# Substitutions in a nanobody against shikimate dehydrogenase

The starting design was a nanobody modelled across helices and neighbouring strands of the NADP-dependent shikimate dehydrogenase from Sphingomonadales. All structures and effects on binding were computed, not measured.

Target: MTTAPYAEVIGDPIAQSKSPLIHRFWLKALGIEADYRKTHVSPADLADFVARRRDDPAWRGCNITVPHKIAALDLVEDRGDVRGSIGAINTIVRADDGALIGTNTDAAGFYAPLADLDLAGAPVTVIGTGGAARAVLFALARIGVDAVTILARNPLKGAALLASFGLKGDALAISPVAPPAALLVNATTLGMTGQPALTLDLGALSEDAVVYDIVYAPLDTPLLRAARARGLDTIDGLEMLVGQAAVAFELFFGAAPPRDRDEELRALLTA

Starting design: EVQLVESGGGVVQPGGSLRLSCVASRIKVSLSVIAWYRQTPGNQRDWLATIDFSGLIKYADSVKGRFTVSRDNAKNTVYLQMNSLRPEDTALYYCRDIWSDYWGQGTLVTVSS

The predicted pose of the binder on its target:
Amino acid sequence: MTTAPYAEVIGDPIAQSKSPLIHRFWLKALGIEADYRKTHVSPADLADFVARRRDDPAWRGCNITVPHKIAALDLVEDRGDVRGSIGAINTIVRADDGALIGTNTDAAGFYAPLADLDLAGAPVTVIGTGGAARAVLFALARIGVDAVTILARNPLKGAALLASFGLKGDALAISPVAPPAALLVNATTLGMTGQPALTLDLGALSEDAVVYDIVYAPLDTPLLRAARARGLDTIDGLEMLVGQAAVAFELFFGAAPPRDRDEELRALLTA
Amino acid sequence: EVQLVESGGGVVQPGGSLRLSCVASRIKVSLSVIAWYRQTPGNQRDWLATIDFSGLIKYADSVKGRFTVSRDNAKNTVYLQMNSLRPEDTALYYCRDIWSDYWGQGTLVTVSS
């Protein structure tokens, strides 16, 4: 039994998670005596897991991945109406009064590489309607973009999502041609290893458009290759992965991670 | 781009109080994760408090019970109310937007008799 502080990532499956590498890199860089682990938790075990961790004074919290991001909402307090806004959590943290609070760092992770871009009033296209798309739309509402076009298998679900975030725009069926935009976001698993490719004609995108793929395995997705072939700027999914981890790290350990070392961290993540 | 401007620092006697303000632009504090830090010369920045959109409020052990973080969404401002100030609280105080990794310029608090 260890008394050292720790946090963890939970999911089913979990072995593929790169979060322990990221957090341990920052813990070492800052000289913080703590650990970050990965723990397999099945859906049947989720409630018992949270109950056991609630009673562990060394536990600083956890990140949550598939399939627990929605179900975990039932196990934490929702003081900020995260259920009614983003609709999913990826982080549990203990508040000072002992309550477990669910929050979402994916939205912040998505936002981070866009923070210096002038996207206020810009048209944006988002592909997908799942949990990642919810985090993306929450972040876009913060930026104050113009219209958002959702490309979805079910356009009615896409339209409902726009309305729920108070975003102007339209929802369309996925097609082989991307509509005009200053930012195109893949918020699906398409293009991930073992999933169908995402293939779009990008000719309608503005000359200075950015193409952002949240997929990070592989990093060089078909979408990003098409964007680079057009000479467009790209953002890959490691940006969101590292960005969401940075917010979670600060919440768990009370220190800003050294983001000036991101190139070194990225090299470790891709080794 | 995100901008954060701290104010409200000054000189106060031990046991006194100050309220720091952090006015944000280009973001809504109601949708953000905002933290307060402080720094003395030659030392790392120390985390003090966090307030976020999920309703999470946390404090460092060194300031619990003395400092209170709050926000006013209409003024797009986060506050740090500092009570029972000690000489050890003398520092440059920063607000920080965790989402953008942006730091304000800081406001100086001096606690001396």
């Amino acid at each position: 039994m260890t008394t050292a502080p720790y946090a963890e990532v939970i999911g089913d499956p979990i072995a593929q998670s790169k979060s322990p590498l990221i957090h341990r890199f920052w813990l070492k860089a800052l000289g913080i005596e703590a650990d970050y682990r990965k723990t397999h938790v099945s859906p049947a075990d989720l409630a018992d897991f949270v109950a056991r961790r609630r009673d562990d004074p060394a536990w600083r919290g956890c990140n949550i991945t598939v399939p627990h991001k929605i179900a975990a909402l039932d196990l934490v307090e929702d003081r900020g109406d995260v259920r009614g806004s983003i609709g999913a959590i990826n982080t549990i943290v203990r508040a000072d009064d002992g309550a477990l609070i669910g929050t979402n760092t994916d939205a912040a992770g998505f936002y981070a590489p866009l923070a210096d871009l002038d996207l206020a009033g810009a048209p944006v296209t988002v592909i997908g309607t799942g949990g990642a798309a919810r985090a993306v739309l929450f972040a876009l509402a913060r930026i104050g973009v113009d219209a958002v076009t959702i490309l979805a298998r079910n356009p009615l679900k896409g339209a409902a999502l726009l309305a729920s975030f108070g975003l102007k725009g339209d929802a369309l069926a996925i097609s082989p041609v991307a509509p005009p935009a200053a930012l195109l976001v893949n918020a699906t698993t398409l293009g991930m290893t073992g999933q169908p490719a995402l293939t779009l004609d990008l000719g309608a995108l503005s000359e200075d458009a950015v193409v952002y793929d949240i997929v990070y395995a592989p990093l060089d997705t078909p979408l990003l290759r098409a964007a680079r072939a057009r000479g467009l700027d790209t953002i890959d999914g490691l940006e969101m992965l590292v960005g969401q981890a940075a917010v979670a790290f600060e919440l768990f350990f009370g220190a800003a991670p050294p983001r000036d070392r991101d190139e070194e961290l990225r090299a470790l993540l891709t080794a | 781009e995100v901008q954060l401007v701290e104010s409200g620092g000054g000189v106060v006697q031990p046991g006194g109080s100050l309220r720091l303000s952090c006015v944000a632009s280009r973001i809504k504090v109601s949708l953000s994760v905002i933290a307060w830090y402080r720094q003395t010369p030659g030392n790392q920045r120390d985390w003090l408090a966090t307030i976020d959109f999920s309703g999470l409020i946390k404090y460092a052990d060194s300031v619990k019970g003395r400092f209170t973080v709050s926000r006013d969404n209409a003024k797009n401002t986060v506050y740090l109310q500092m009570n029972s100030l000690r000489p050890e609280d003398t520092a440059l105080y920063y607000c920080r937007d965790i989402w953008s990794d942006y730091w304000g310029q800081g406001t100086l608090v001096t606690v001396s008799s």

Numbering is sequential along each chain. In CDR3, W99 lay against target A107, A108, Y111, F138, A139 and R142, while R96 and D97 formed salt bridges with target E250 and R142, respectively. CDR1 also met R142, and CDR2 covered the strands around target V93 and T103.

## Trial 1: K58L

K58 in CDR2, which hydrogen-bonded to the backbone of target L251, became leucine. The variant was a better predicted binder and became the reference, the design on which subsequent substitutions were made. L58 rested against target V93, A95 and L251, and removing a charge from this nonpolar patch probably helped.

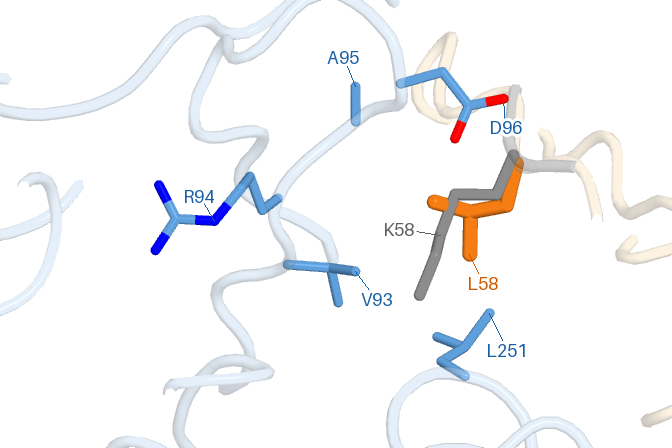
K58L beside target V93, A95 and L251, with the old side chain gray, the new one orange and target residues blue. Throughout, dashed lines are the polar contacts of just the one model drawn; a bond that most other predictions lack is treated as absent in the text.

## Trial 2: I57L

Leucine replaced I57, a CDR2 residue that only grazed target A95 and D96. Predicted binding was essentially unchanged, and the reference stood. L57 remained just as peripheral, which may explain the tolerance.

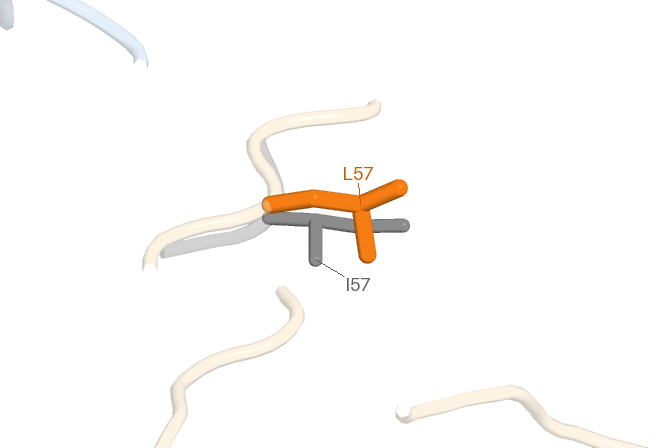
I57L, with no target residue near enough to be drawn.

## Trial 3: L31I+L56F+W99Y+S100L

In the reference, L31 touched target F138 and R142, L56 covered the strands, W99 lay between helices, and S100 met target Y111. Substituting all four gave a poorer predicted binder, which was discarded. The pose shifted, and Y99 lay toward target T105, Q244 and V247, away from Y111 and F138. Losing the tryptophan may have contributed, although its effect was not isolated.

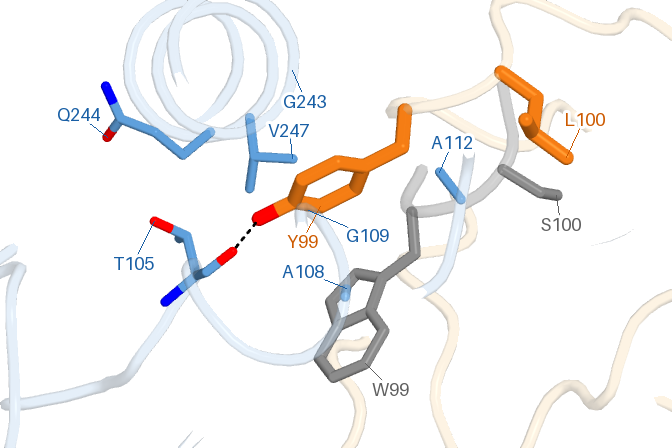
W99Y and S100L with target T105, A108, A112, Q244 and V247.

## Trial 4: K28R+V33P+L56T+S100G

Before substitution, K28 shared a backbone hydrogen bond with target R142 and V33 brushed target L251; L56 contacted target V93, A95, I101 and L251, and S100 target Y111. The combination was a far poorer predicted binder and was dropped. It could not be placed reliably on the target, so contacts offer no explanation.

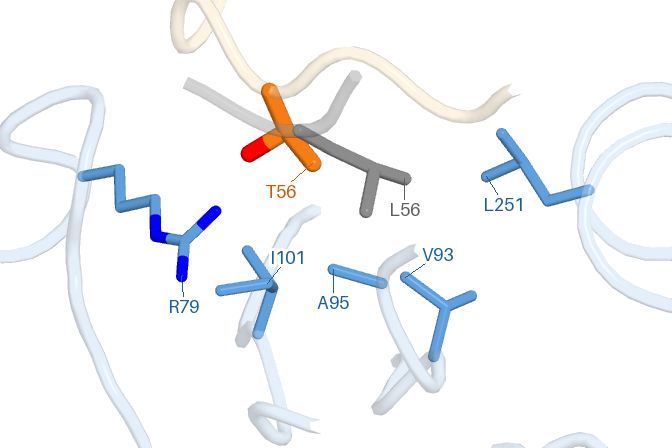
L56T with target R79, V93, A95, I101 and L251.

## Trial 5: W99D

Aspartate replaced the CDR3 tryptophan that spanned the helices bearing target Y111 and F138. This single substitution produced a far poorer predicted binder, and W99 was retained. D99 touched target A108 and A112, with a backbone hydrogen bond to target R259. A short, charged side chain presumably could not replace the indole's broad nonpolar surface.

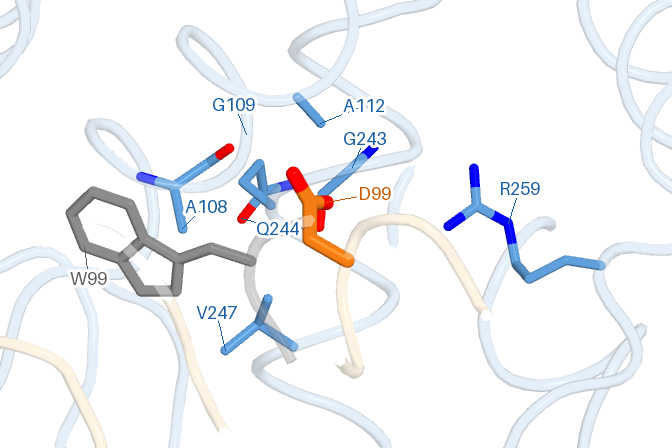
W99D with target A108, A112, V247 and R259.

## Trial 6: L58A

L58, in contact with target V93, A95 and L251, was shortened to alanine. The variant was neither a better nor a poorer predicted binder, and leucine stayed. A58 merely skimmed target D96, and the hydrogen bond from D52 to target T103 disappeared. The earlier gain therefore probably owed more to removing lysine than to leucine's packing.

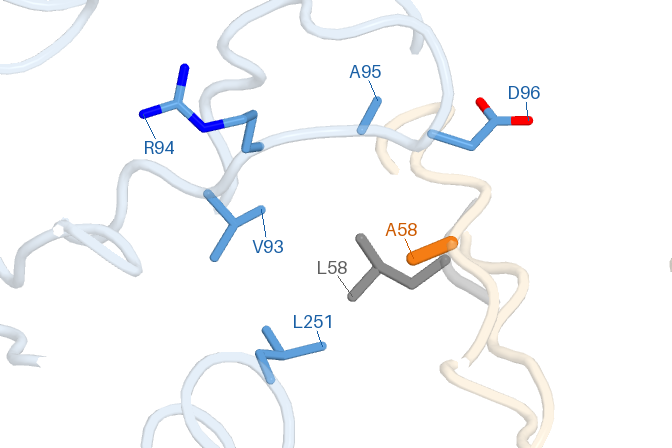
L58A with target V93, A95, D96 and L251.

## Trial 7: S54N+R96H+D97Y+S100E

These substitutions affected S54, hydrogen-bonded to target R79, G80 and T103, both salt-bridging CDR3 residues, and S100 beside target Y111. A poorer predicted binder resulted and was set aside. In a shifted pose, N54 bonded to target G80, D81 and S85, while the new CDR3 residues hardly reached the target. Loss of the salt bridges is a plausible but unisolated cause.

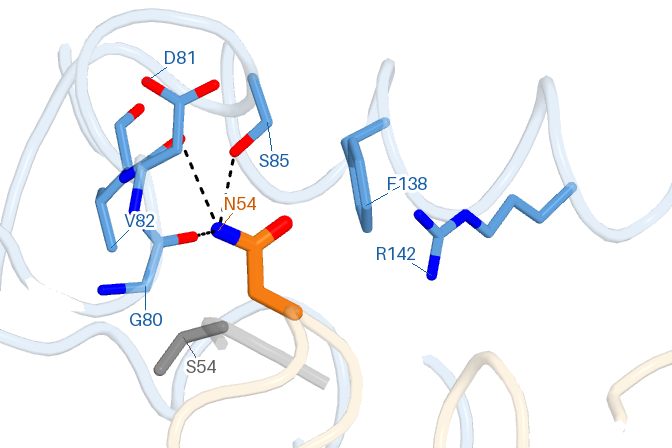
S54N with target G80, D81 and S85, the reference binder superposed on the variant's pose.

## Trial 8: I27D+S32W+F53Q+R96Y

I27 and S32 in CDR1 had engaged target R142, F53 had touched target I86, N104 and F138, and R96 had paired with target E250. Their joint replacement made a far poorer predicted binder, leaving the reference in place. The nanobody moved, D27 found no stable partner, and W32 only grazed target Y111. Q53 bonded to the backbone of target N104 and Y96 met target A256, apparently too little to offset the lost packing and charge pairing.

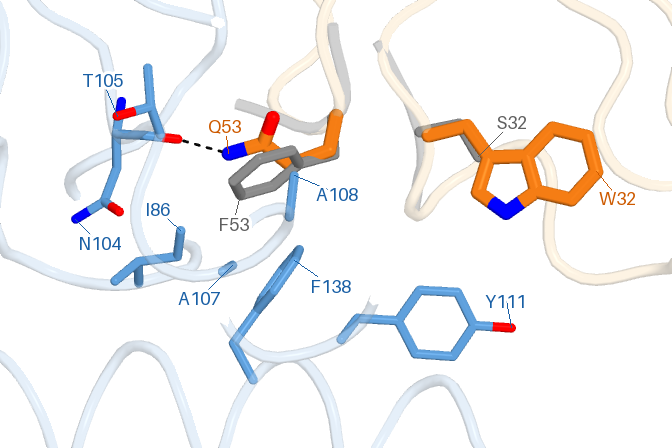
F53Q and S32W with target I86, N104, Y111 and F138, the reference binder superposed on the variant's pose.

## Trial 9: F53L

Leucine replaced F53 in CDR2, whose ring lay against target I86, N104 and F138. The variant was a poorer predicted binder and was not kept. L53 still touched F138 but lay toward target A107 and A108, while I27 and S32 lost their contacts with target R142. This rearrangement may have mattered more than the missing ring itself.

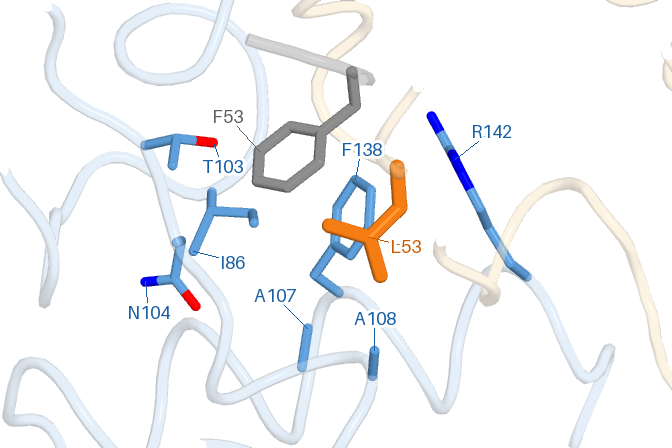
F53L with target I86, A107, A108, F138 and R142.

## Trial 10: L31F+D52K+F53L+R96E

F53L was combined with substitutions of L31, D52 and R96, which contacted target F138 and R142, T103, and E250, respectively. This far poorer predicted binder was rejected. No dependable pose emerged, so the cause is uncertain, although a glutamate facing target E250 would be expected to repel it.

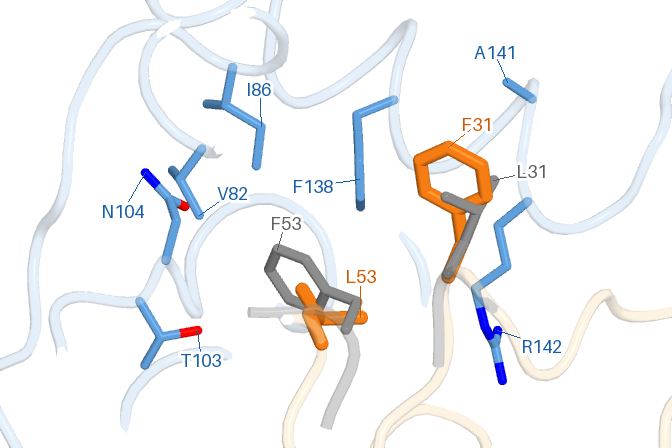
F53L and L31F with target I86, F138 and R142, the variant superposed on the reference pose.

## Trial 11: L31Y+V33D+I57L+I98L

L31 had rested on target F138 and R142, and I98 on target V247 and E250, whereas V33 and I57 were marginal to the interface. Together the substitutions gave a better predicted binder, which became the new reference. Y31 added contact with target A141 and a backbone hydrogen bond to R142, and binder D101 reached target R259. L98 kept the same partners, while D33 and L57 remained marginal. Wider coverage of the helix by tyrosine may have helped, but no substitution can be credited alone.

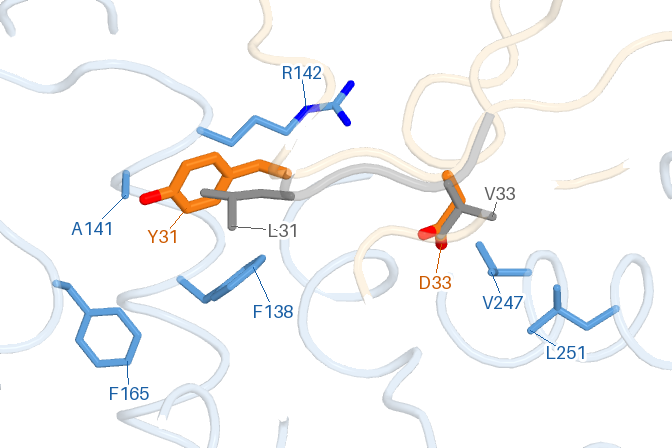
L31Y and V33D with target F138, A141, R142 and V247.

## Trial 12: L58I

L58, now against target V93 and L251, was exchanged for isoleucine. The result was a comparable predicted binder, and the reference was kept. I58 touched only L251, again suggesting that exact packing here mattered little.

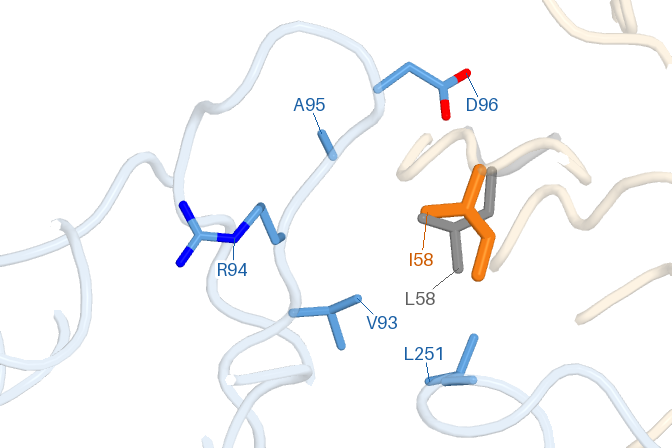
L58I with target V93, A95 and L251.

## Trial 13: L56V

Valine replaced L56, which covered target strand residues V93, A95 and I101. Predicted binding stayed about level, so L56 remained. V56 lost A95 but held V93 and I101, which apparently sufficed.

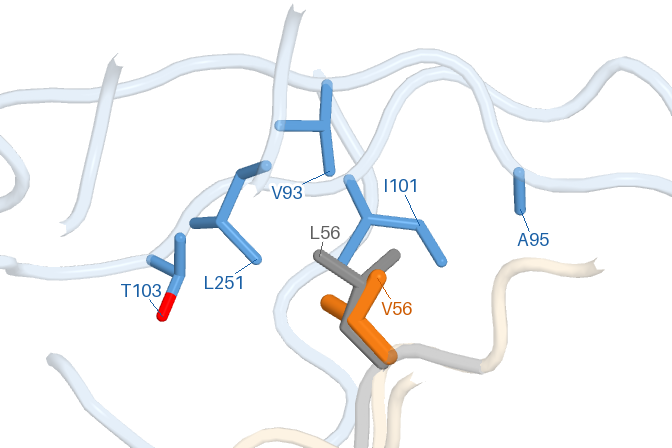
L56V with target V93, A95 and I101.

## Trial 14: F53I

F53, by this stage touching target V82, I86, N104 and F138, became isoleucine. The variant was a similar predicted binder and did not displace the reference. I53 kept V82 and F138 and, unlike leucine in the earlier reference, preserved the CDR1 contacts with target R142. An aromatic ring thus seemed dispensable.

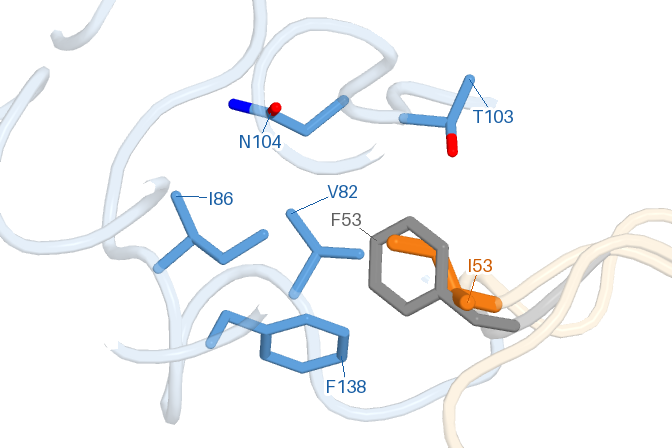
F53I with target V82, I86, N104 and F138.

## Trial 15: F53Y

The same phenylalanine, lying among target V82, I86, N104 and F138, was changed to tyrosine. No appreciable difference in predicted binding followed, and F53 stayed. Y53 contacted V82 and F138 and hydrogen-bonded to the N104 backbone, perhaps balancing the lost contact with I86.

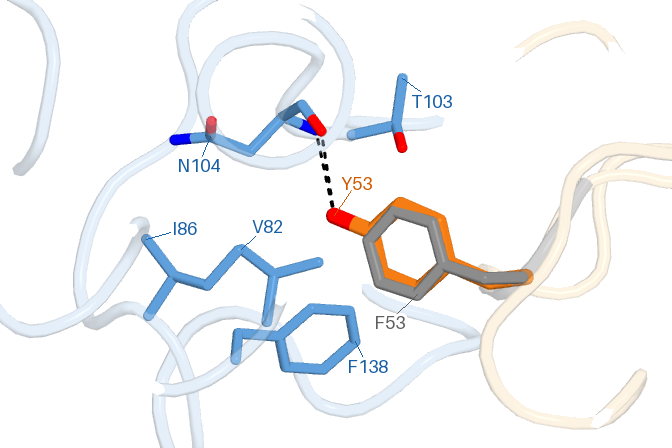
F53Y with target V82, I86, N104 and F138.

## Trial 16: L98N

Asparagine replaced L98, the CDR3 residue against target V247 and E250. It made a far poorer predicted binder and was discarded. N98 hydrogen-bonded to E250 but no longer covered V247, and neighbouring W99 lost target A139. The polar bond probably could not compensate for the lost nonpolar packing.

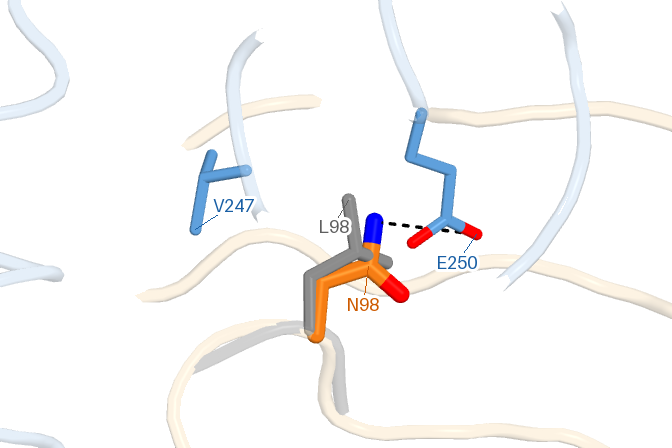
L98N with target V247 and E250.

## The resulting design: L31Y+V33D+I57L+K58L+I98L

The best design, from trial 11, was a far better predicted binder than the start and had a confidently modelled interface.

Final design: EVQLVESGGGVVQPGGSLRLSCVASRIKVSYSDIAWYRQTPGNQRDWLATIDFSGLLLYADSVKGRFTVSRDNAKNTVYLQMNSLRPEDTALYYCRDLWSDYWGQGTLVTVSS

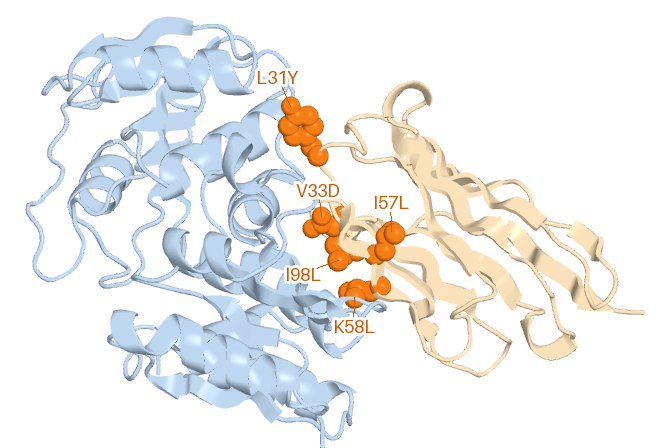
The final complex, with the target pale blue, the binder pale orange and side chains differing from the start as orange spheres.

The predictions favored a nonpolar CDR3 core, with tryptophan at 99 between target Y111 and F138, and leucine or isoleucine at 98 against target V247. Around it, the best design kept R96 paired with target E250, and D97 and CDR1 gathered on target R142. Support for these surrounding residues, including Y31, came only from combined substitutions.

In CDR2, the predictions favored an uncharged residue over lysine at 58 and accepted leucine or valine at 56. Position 53 accommodated phenylalanine, tyrosine or isoleucine against target V82 and F138, whereas leucine fared worse. Above all, the predictions argued against small polar or charged side chains at 98 and 99, and against combinations that removed the CDR3 salt bridges.